Antibody Fv variants against a VRR-NUC domain-containing protein

The target was a VRR-NUC domain-containing protein from Leptotrichiaceae, with this sequence: MNEKSLENKIKKHLKDNKHYYIKTHGSVFGKAGVPDLVACIDGKFIGIELKNPNGKGKISKLQIYNLDAILQSGGCTLLTDNYGDYIDFYNEITKKN

The starting heavy chain (HC) and light chain (LC), each numbered sequentially, were: VH: QVQLQQSGAEVKKPGESLKISCEASGYNFADYHIGWVRQMPGKGLEWMGIINDGIGFIRYSPPFQGQVTITADRSITTAYLEWSSLKASDTAMYYCARGLIEEMDSSLAPWGQGTLVTVSS VL: DIQMTQSPDSLAVSLGERATINCESSQTVQFPEAKVNNLAWYQQKPGQPPKLLISWADERASGVPDRFSGSGSGTSFTLTISSLQAEDVAVYYCQQFRVLPQTFGQGTRLEIK

The two are predicted to dock like this:
């Protein structure tokens, strides 16, 4: 599955479950290195960075820095090249205890 | 060439004020963090704080919060470290250093040459 | 705050031999998902400002000789000099930059045996 197909499947799943999301292009209003997708799921700030499954499109230090900033702020982050990881992540962050 | 040029050595008495400078060149000043690092005689490095004037960000290490003031003047691409009332325990070498990557409070390169501050009666 | 502890405090190594310096953090400095470690090493020679040797635990800064290498992850890190040269006599510091305040180790003095 290429990165665009992975992105489209994730977008569809978010929309099907009525979660707000924003597709970025790695930049939002002068802030570089933002996650490919930013979403609100069950009131949580979610950052998702998509990798090309064949290992091309390496993640930059600034992208990693921004993902870690989200995590340290109490958000949830995912760095993935496959849909299964996204579903596992989704099930974990929406899990009721 | 990215360079940080610090002001010259200072000899002061306790209770005096002091403002030392770090003039940056060779890059867009507003895009990078500048940090200040203290090294007391014979001792290791201490991270004092950081400023990014482009986004108005300042953060101090707890021991230095309220003890010094970090400022910058973008128009002359200069960061400052200031004491309102020096103590003998402020005797040290003070370095400024730039964050390695723009917008990131990262590891530090390059470093200024240092400013020796001596506070004695 | 993350405390950084280096070992040993000092060591003496013969020219051409391997020198190893360790650094341990009180909390992880790794972003786990990407396994990126926000850990740097600096060299400070007498009378000089510190110089960045390695960032992100294992990435040499521009102009740093290949004999310097970094390794480790999470909370435990190592700086290795594979063949000590005379100009490597210095104090070495590790530093974490994952969380503010950034913090340095106490330093390791390296001498020629």
């Amino acid at each position: 599955m290429n990165e665009k197909s992975l992105e489209n499947k994730i977008k569809k799943h978010l929309k099907d479950n009525k979660h707000y999301y924003i597709k970025t292009h790695g930049s939002v209003f002068g802030k570089a290195g933002v996650p490919d997708l930013v979403a609100c799921i069950d009131g949580k700030f979610i950052g998702i960075e998509l990798k090309n499954p064949n290992g091309k499109g390496k993640i930059s230090k600034l992208q990693i820095y921004n993902l870690d900033a989200i995590l340290q702020s109490g958000g949830c982050t995912l760095l993935t090249d496959n849909y299964g990881d996204y579903i596992d992540f989704y099930n974990e962050i929406t899990k009721k205890n | 060439q990215v360079q940080l040029q610090q002001s010259g050595a200072e000899v002061k008495k306790p209770g005096e004020s002091l403002k030392i400078s770090c003039e940056a060149s060779g890059y867009n000043f507003a895009d990078y963090h500048i940090g200040w690092v203290r090294q007391m005689p014979g001792k290791g490095l201490e991270w004092m704080g950081i400023i990014n004037d482009g986004i108005g960000f300042i953060r101090y290490s707890p021991p230095f919060q309220g003890q010094v003031t970090i400022t910058a003047d973008r128009s002359i691409t200069t960061a400052y470290l200031e004491w309102s009332s020096l103590k003998a325990s402020d005797t040290a070498m003070y370095y400024c250093a730039r964050g390695l990557i723009e917008e990131m409070d990262s590891s530090l390169a390059p470093w200024g040459q240092g400013t020796l501050v001596t506070v004695s009666s | 705050d993350i405390q950084m502890t280096q070992s040993p405090d000092s060591l003496a190594v013969s020219l051409g031999e391997r020198a190893t310096i360790n650094c341990e953090s009180s909390q992880t400095v790794q972003f786990p998902e990407a396994k990126v470690n926000n850990l740097a090493w600096y060299q400070q020679k007498p009378g000089q400002p510190p110089k960045l040797l390695i960032s992100w635990a294992d990435e040499r800064a521009s102009g740093v000789p290949d004999r310097f290498s970094g390794s480790g992850s999470g909370t435990s890190f190592t700086l290795t000099i594979s063949s000590l040269q005379a100009e490597d006599v210095a104090v070495y510091y590790c530093q974490q930059f994952r969380v503010l305040p950034q913090t340095f180790g106490q330093g390791t003095r390296l001498e020629i045996k």

All structures and binding effects described here were computed, and none was measured in an experiment.

The first mutant was LC E33Y, in CDR-L1. The glutamate hydrogen-bonded to target T77 and the backbone of L79, and lay against L78 and L79 on the same strand. The mutation was predicted to weaken binding and was not kept. The tyrosine could not be placed reliably, so the loss of those hydrogen bonds was only a tentative explanation.

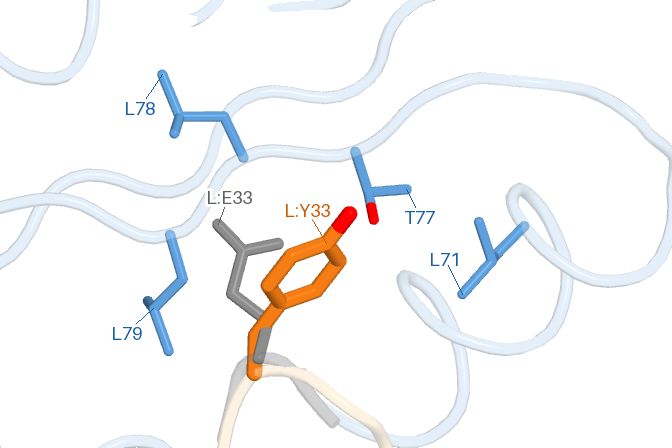
LC E33Y, with the old side chain in gray, the new one in orange, and target T77, L78 and L79 in blue. Dashes in these pictures mark polar contacts in a single prediction; the text follows the consensus of the predictions, so the two can differ.

HC D105P, in CDR-H3, replaced an aspartate that rested on target Y65 and hydrogen-bonded to it. This mutant was expected to be a stronger binder and became the parent sequence. Proline stayed against Y65 without the hydrogen bond. Its nonpolar ring may have suited the aromatic surface, and it may also have stiffened the loop.

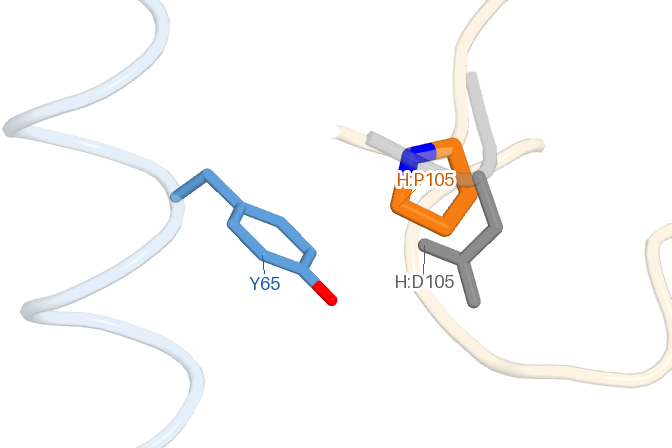
HC D105P beside target Y65.

HC M104L altered the neighboring methionine, which lay across K61, L62 and Y65 of a target helix. The change was predicted to be deleterious, and methionine stayed. Leucine touched L62 and Y65 but missed K61, suggesting that a shorter, branched side chain covered this patch less well.

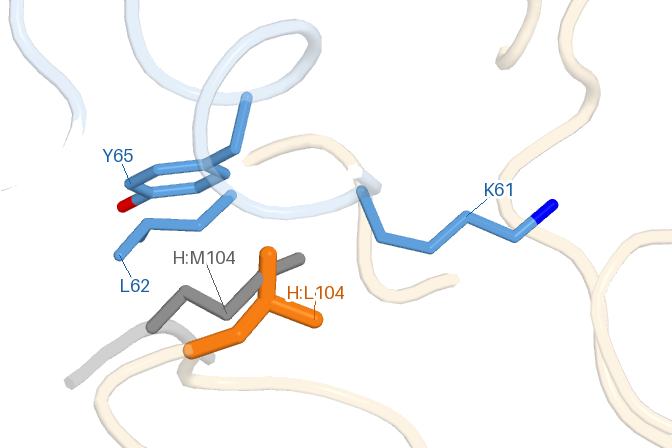
HC M104L with target K61, L62 and Y65.

In CDR-L3, LC V99S replaced a valine that only grazed target Q72. The mutation was predicted to be neutral and was not adopted. Serine hydrogen-bonded to Q72, and LC R98 also settled against that residue. The new bond may have merely repaid the cost of displacing water.

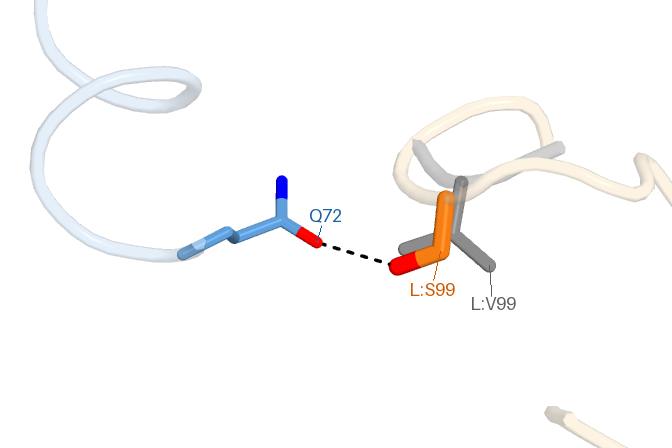
LC V99S beside target Q72.

LC F31H changed a CDR-L1 phenylalanine nestled among I64, L67, D68 and L71 on the target helix. The mutant was expected to be a much weaker binder than the parent sequence and was dropped. Its binding geometry was too uncertain to assign contacts, but a smaller, more polar ring plausibly matched this largely hydrophobic surface poorly.

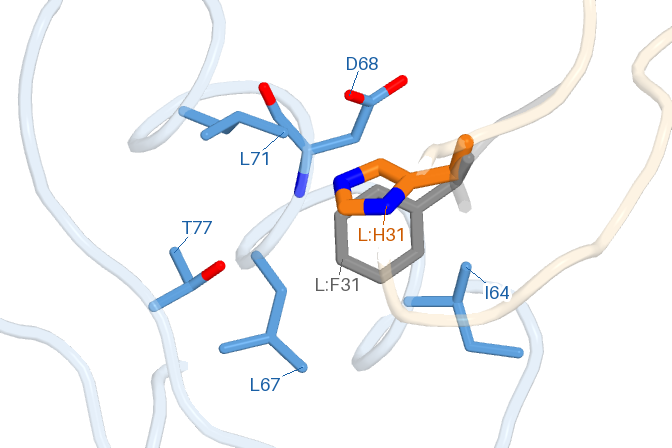
LC F31H overlaid on the pose of the parent sequence, with target I64, L67, D68 and L71.

LC N38F, also in CDR-L1, replaced an asparagine that had no consistent contact with the target. It was predicted to strengthen binding and joined HC D105P in the parent sequence. The new ring lay against target Y65 and D68. Elsewhere, LC R98 gained packing against target Q72, while HC M104 lost touch with target K61. The phenylalanine probably filled space that asparagine had left open.

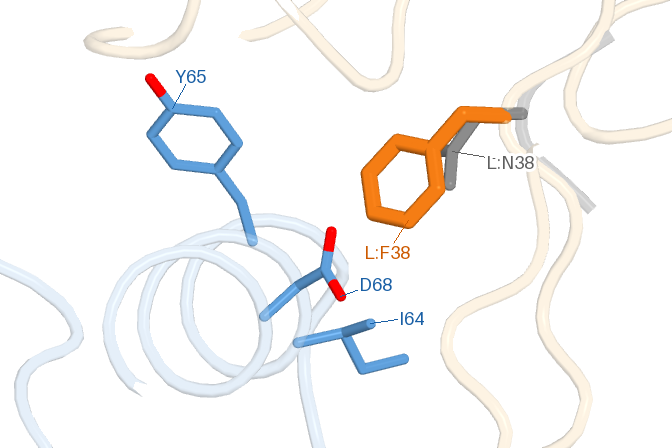
LC N38F with target I64, Y65 and D68.

HC I101E changed a CDR-H3 isoleucine that made no lasting contact with the target. The mutation was predicted to be beneficial, and the parent sequence now carried HC I101E/D105P and LC N38F. Glutamate rested against target K61, and HC M104 regained its own contact with that lysine. A negative charge near K61 was a likely advantage, although this glutamate formed no salt bridge in the model.

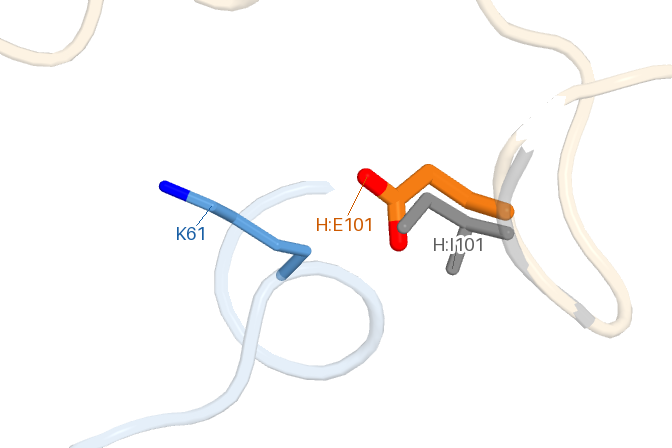
HC I101E beside target K61.

LC R98S, in CDR-L3, replaced an arginine that lay along target D68 and Q72, forming a salt bridge to D68 and a hydrogen bond from its own backbone to Q72. This was predicted to weaken binding greatly, so arginine was retained. Serine preserved the backbone bond and added a side-chain bond to Q72, but the salt bridge and packing disappeared. The position appeared to need arginine's charge, its reach, or both.

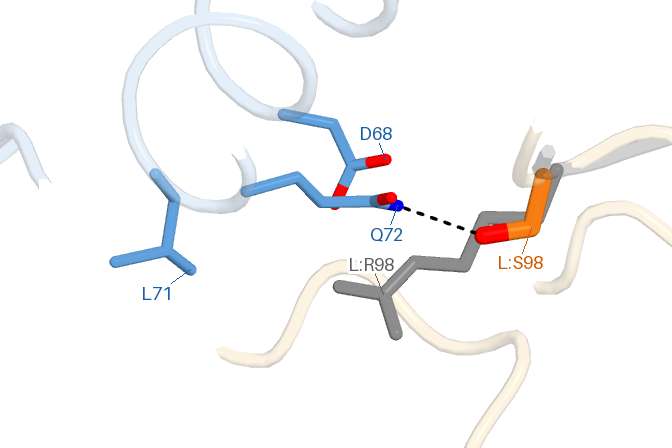
LC R98S with target D68, L71 and Q72.

HC M104G removed the side chain that spanned target K61, L62 and Y65. The mutation was predicted to be highly deleterious and was discarded. Glycine only brushed Y65. Lost packing was the likeliest cause, and a more flexible CDR-H3 may have added to the cost.

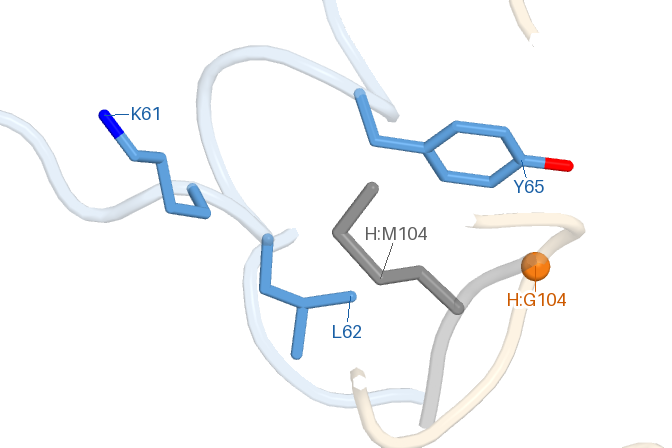
HC M104G with target K61, L62 and Y65.

LC E33Y was then made in the updated parent sequence, where the glutamate still hydrogen-bonded to target T77 and the L79 backbone and rested on L78 and L79. The mutant was expected to be a weaker binder and was set aside. Tyrosine touched target L71 on the helix and gave up the strand contacts, while HC E101 lost its contact with target K61. This supported the inference that glutamate anchored CDR-L1 to the strand in a way the bulky ring could not.

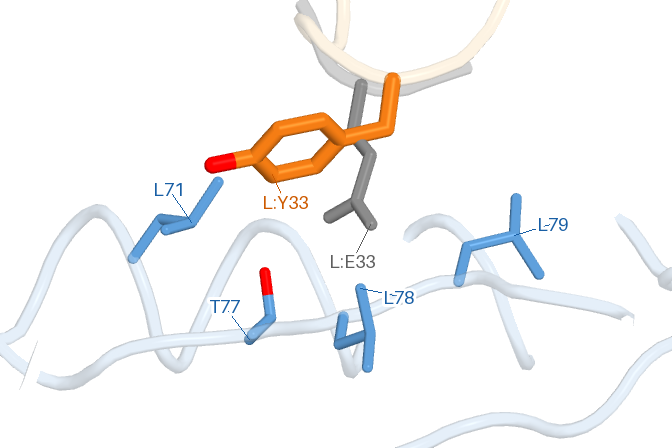
LC E33Y with target L71, T77, L78 and L79.

LC F38L put an aliphatic side chain in place of the ring lying on target Y65 and D68. It was predicted to be very harmful, and phenylalanine stayed. Leucine made no stable contact with the target, and a new salt bridge between HC E101 and target K61 did not compensate. Since neither asparagine nor leucine engaged the helix, the size and shape of the ring seemed to matter more than hydrophobicity alone.

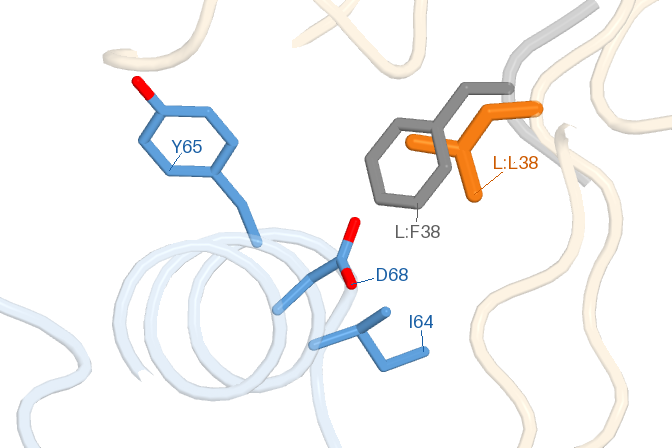
LC F38L with target I64, Y65 and D68.

HC P105R replaced the proline that sat against target Y65. The mutation was predicted to weaken binding and was not carried forward. Arginine nevertheless packed against Y65, formed hydrogen bonds with it and made a salt bridge to target D68. Around it, HC E101, HC E103 and LC W56 gained contact with Y65, but HC E101 and HC M104 left target K61, and HC E103 left target L62. That rearrangement, or the loss of proline's rigidity, may have outweighed the added polar contacts.

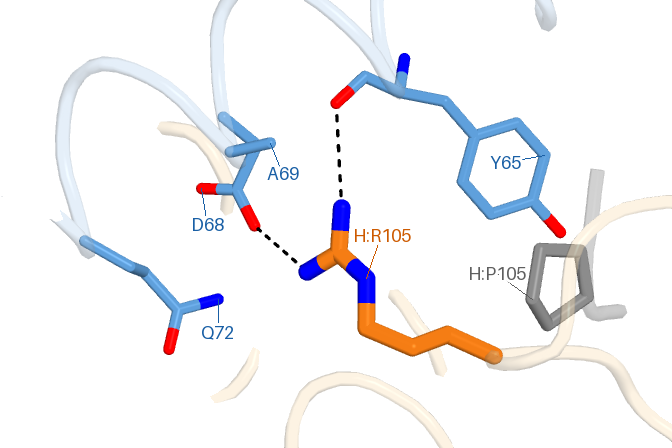
HC P105R with target Y65, D68, A69 and Q72.

LC F31K placed a lysine where phenylalanine contacted target I64, L67, D68 and L71. This mutant was expected to be a far weaker binder, leaving the parent sequence unchanged. Lysine still touched I64, L67 and D68 and hydrogen-bonded to target T77, but neither it nor LC P32 contacted L71. The backbone bond from LC R98 to target Q72 also went, while LC A34 and LC V99 gained contact with target I64 and Q72, respectively. Together with the histidine result, this suggested that the site preferred a large nonpolar side chain.

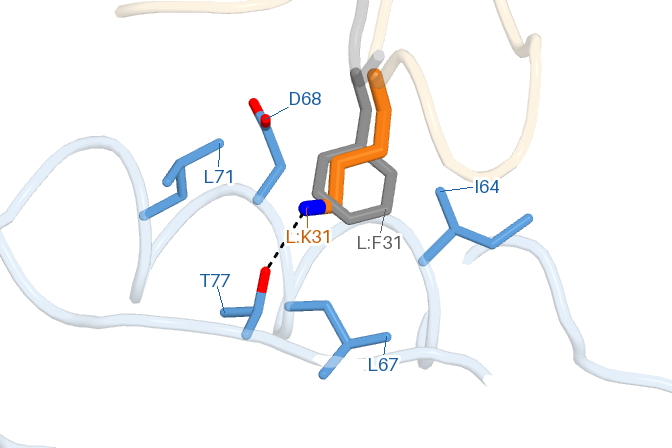
LC F31K with target I64, L67, D68, L71 and T77.

HC M104W exchanged the methionine on target K61, L62 and Y65 for tryptophan. The change was predicted to be harmful and was not kept. The indole lay farther along the helix, on target Y65, N66 and A69, and HC E103 lost its contact with L62. Leucine, glycine and tryptophan had each failed to span the original patch, so methionine's long, flexible chain probably fitted it best.

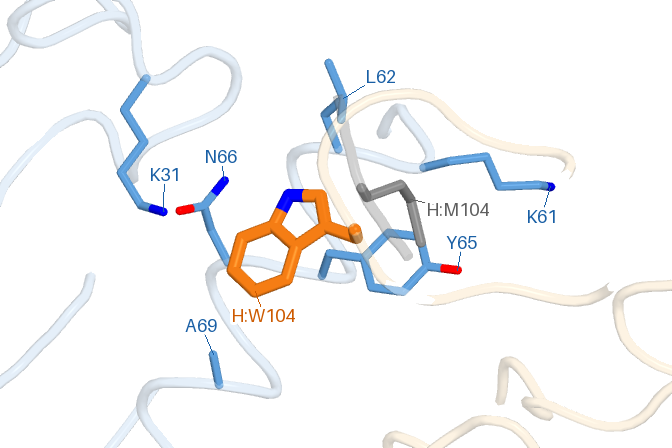
HC M104W with target K61, L62, Y65, N66 and A69.

HC E103L changed a CDR-H3 glutamate that leaned on target L62. It was predicted to be neutral, and the parent sequence kept glutamate. Leucine made the same contact, which suggested that charge mattered little here. The backbone hydrogen bond from LC R98 to target Q72 was lost with no evident net cost.

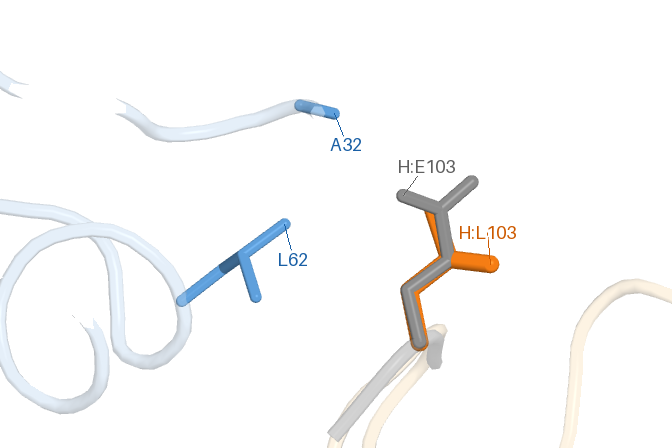
HC E103L with target A32 and L62.

LC V99T substituted threonine for the valine that skimmed target Q72. The mutation was predicted to be harmless, but it offered no gain and was left out. Threonine's contact with Q72 was just as marginal. Like the serine result, this pointed to a peripheral position that accepted small side chains.

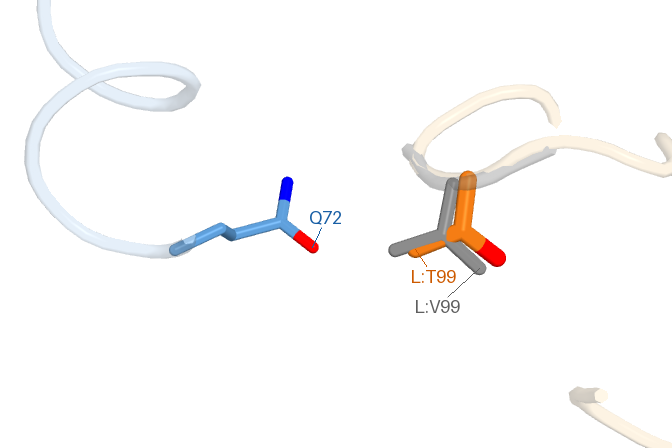
LC V99T beside target Q72.

HC E101D shortened the acidic side chain resting on target K61. Binding was predicted to stay about the same, and glutamate was retained. Aspartate scarcely reached K61, so the advantage of an acidic residue over isoleucine may have come more from nearby negative charge than from close packing.

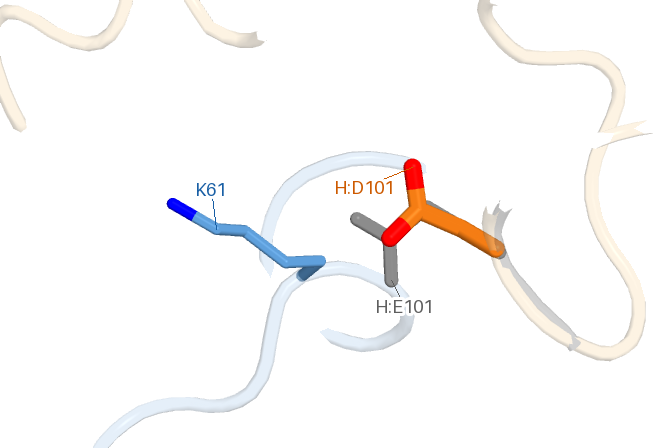
HC E101D beside target K61.

The best design overall carried HC I101E/D105P and LC N38F. It was expected to be a much stronger binder than the starting Fv, and its interface was modeled with confidence. Its sequence was: VH: QVQLQQSGAEVKKPGESLKISCEASGYNFADYHIGWVRQMPGKGLEWMGIINDGIGFIRYSPPFQGQVTITADRSITTAYLEWSSLKASDTAMYYCARGLEEEMPSSLAPWGQGTLVTVSS VL: DIQMTQSPDSLAVSLGERATINCESSQTVQFPEAKVNFLAWYQQKPGQPPKLLISWADERASGVPDRFSGSGSGTSFTLTISSLQAEDVAVYYCQQFRVLPQTFGQGTRLEIK

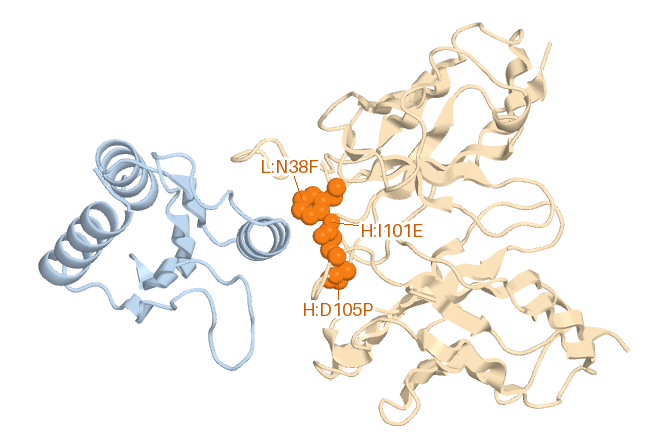
The whole final complex, with the target in pale blue, the binder in pale orange, and the side chains of HC I101E/D105P and LC N38F as orange spheres.

Taken together, the predictions favored a binder that covered the target helix from K61 to Q72 with closely fitting nonpolar side chains. These were phenylalanine at LC 31 against target I64, L67, D68 and L71, phenylalanine at LC 38 against Y65 and D68, methionine at HC 104 across K61, L62 and Y65, and proline at HC 105 on Y65. They also favored complementary polar groups: arginine at LC 98 for target D68, glutamate at LC 33 for the target strand from T77 to L79, and either acidic residue at HC 101 near target K61. That lysine also met LC W56 and formed a salt bridge with LC E59, while LC P32 and LC V36 touched target L71 and I64, although these binder positions were not varied.

LC 99 tolerated small polar residues and HC 103 tolerated leucine. The predictions argued against polar or charged replacements at LC 31, smaller side chains at LC 38 or LC 98, tyrosine at LC 33, aspartate or arginine at HC 105, and shorter or bulkier residues at HC 104. Extra hydrogen bonds and salt bridges brought no predicted gain when they came at the expense of the existing packing on the helix.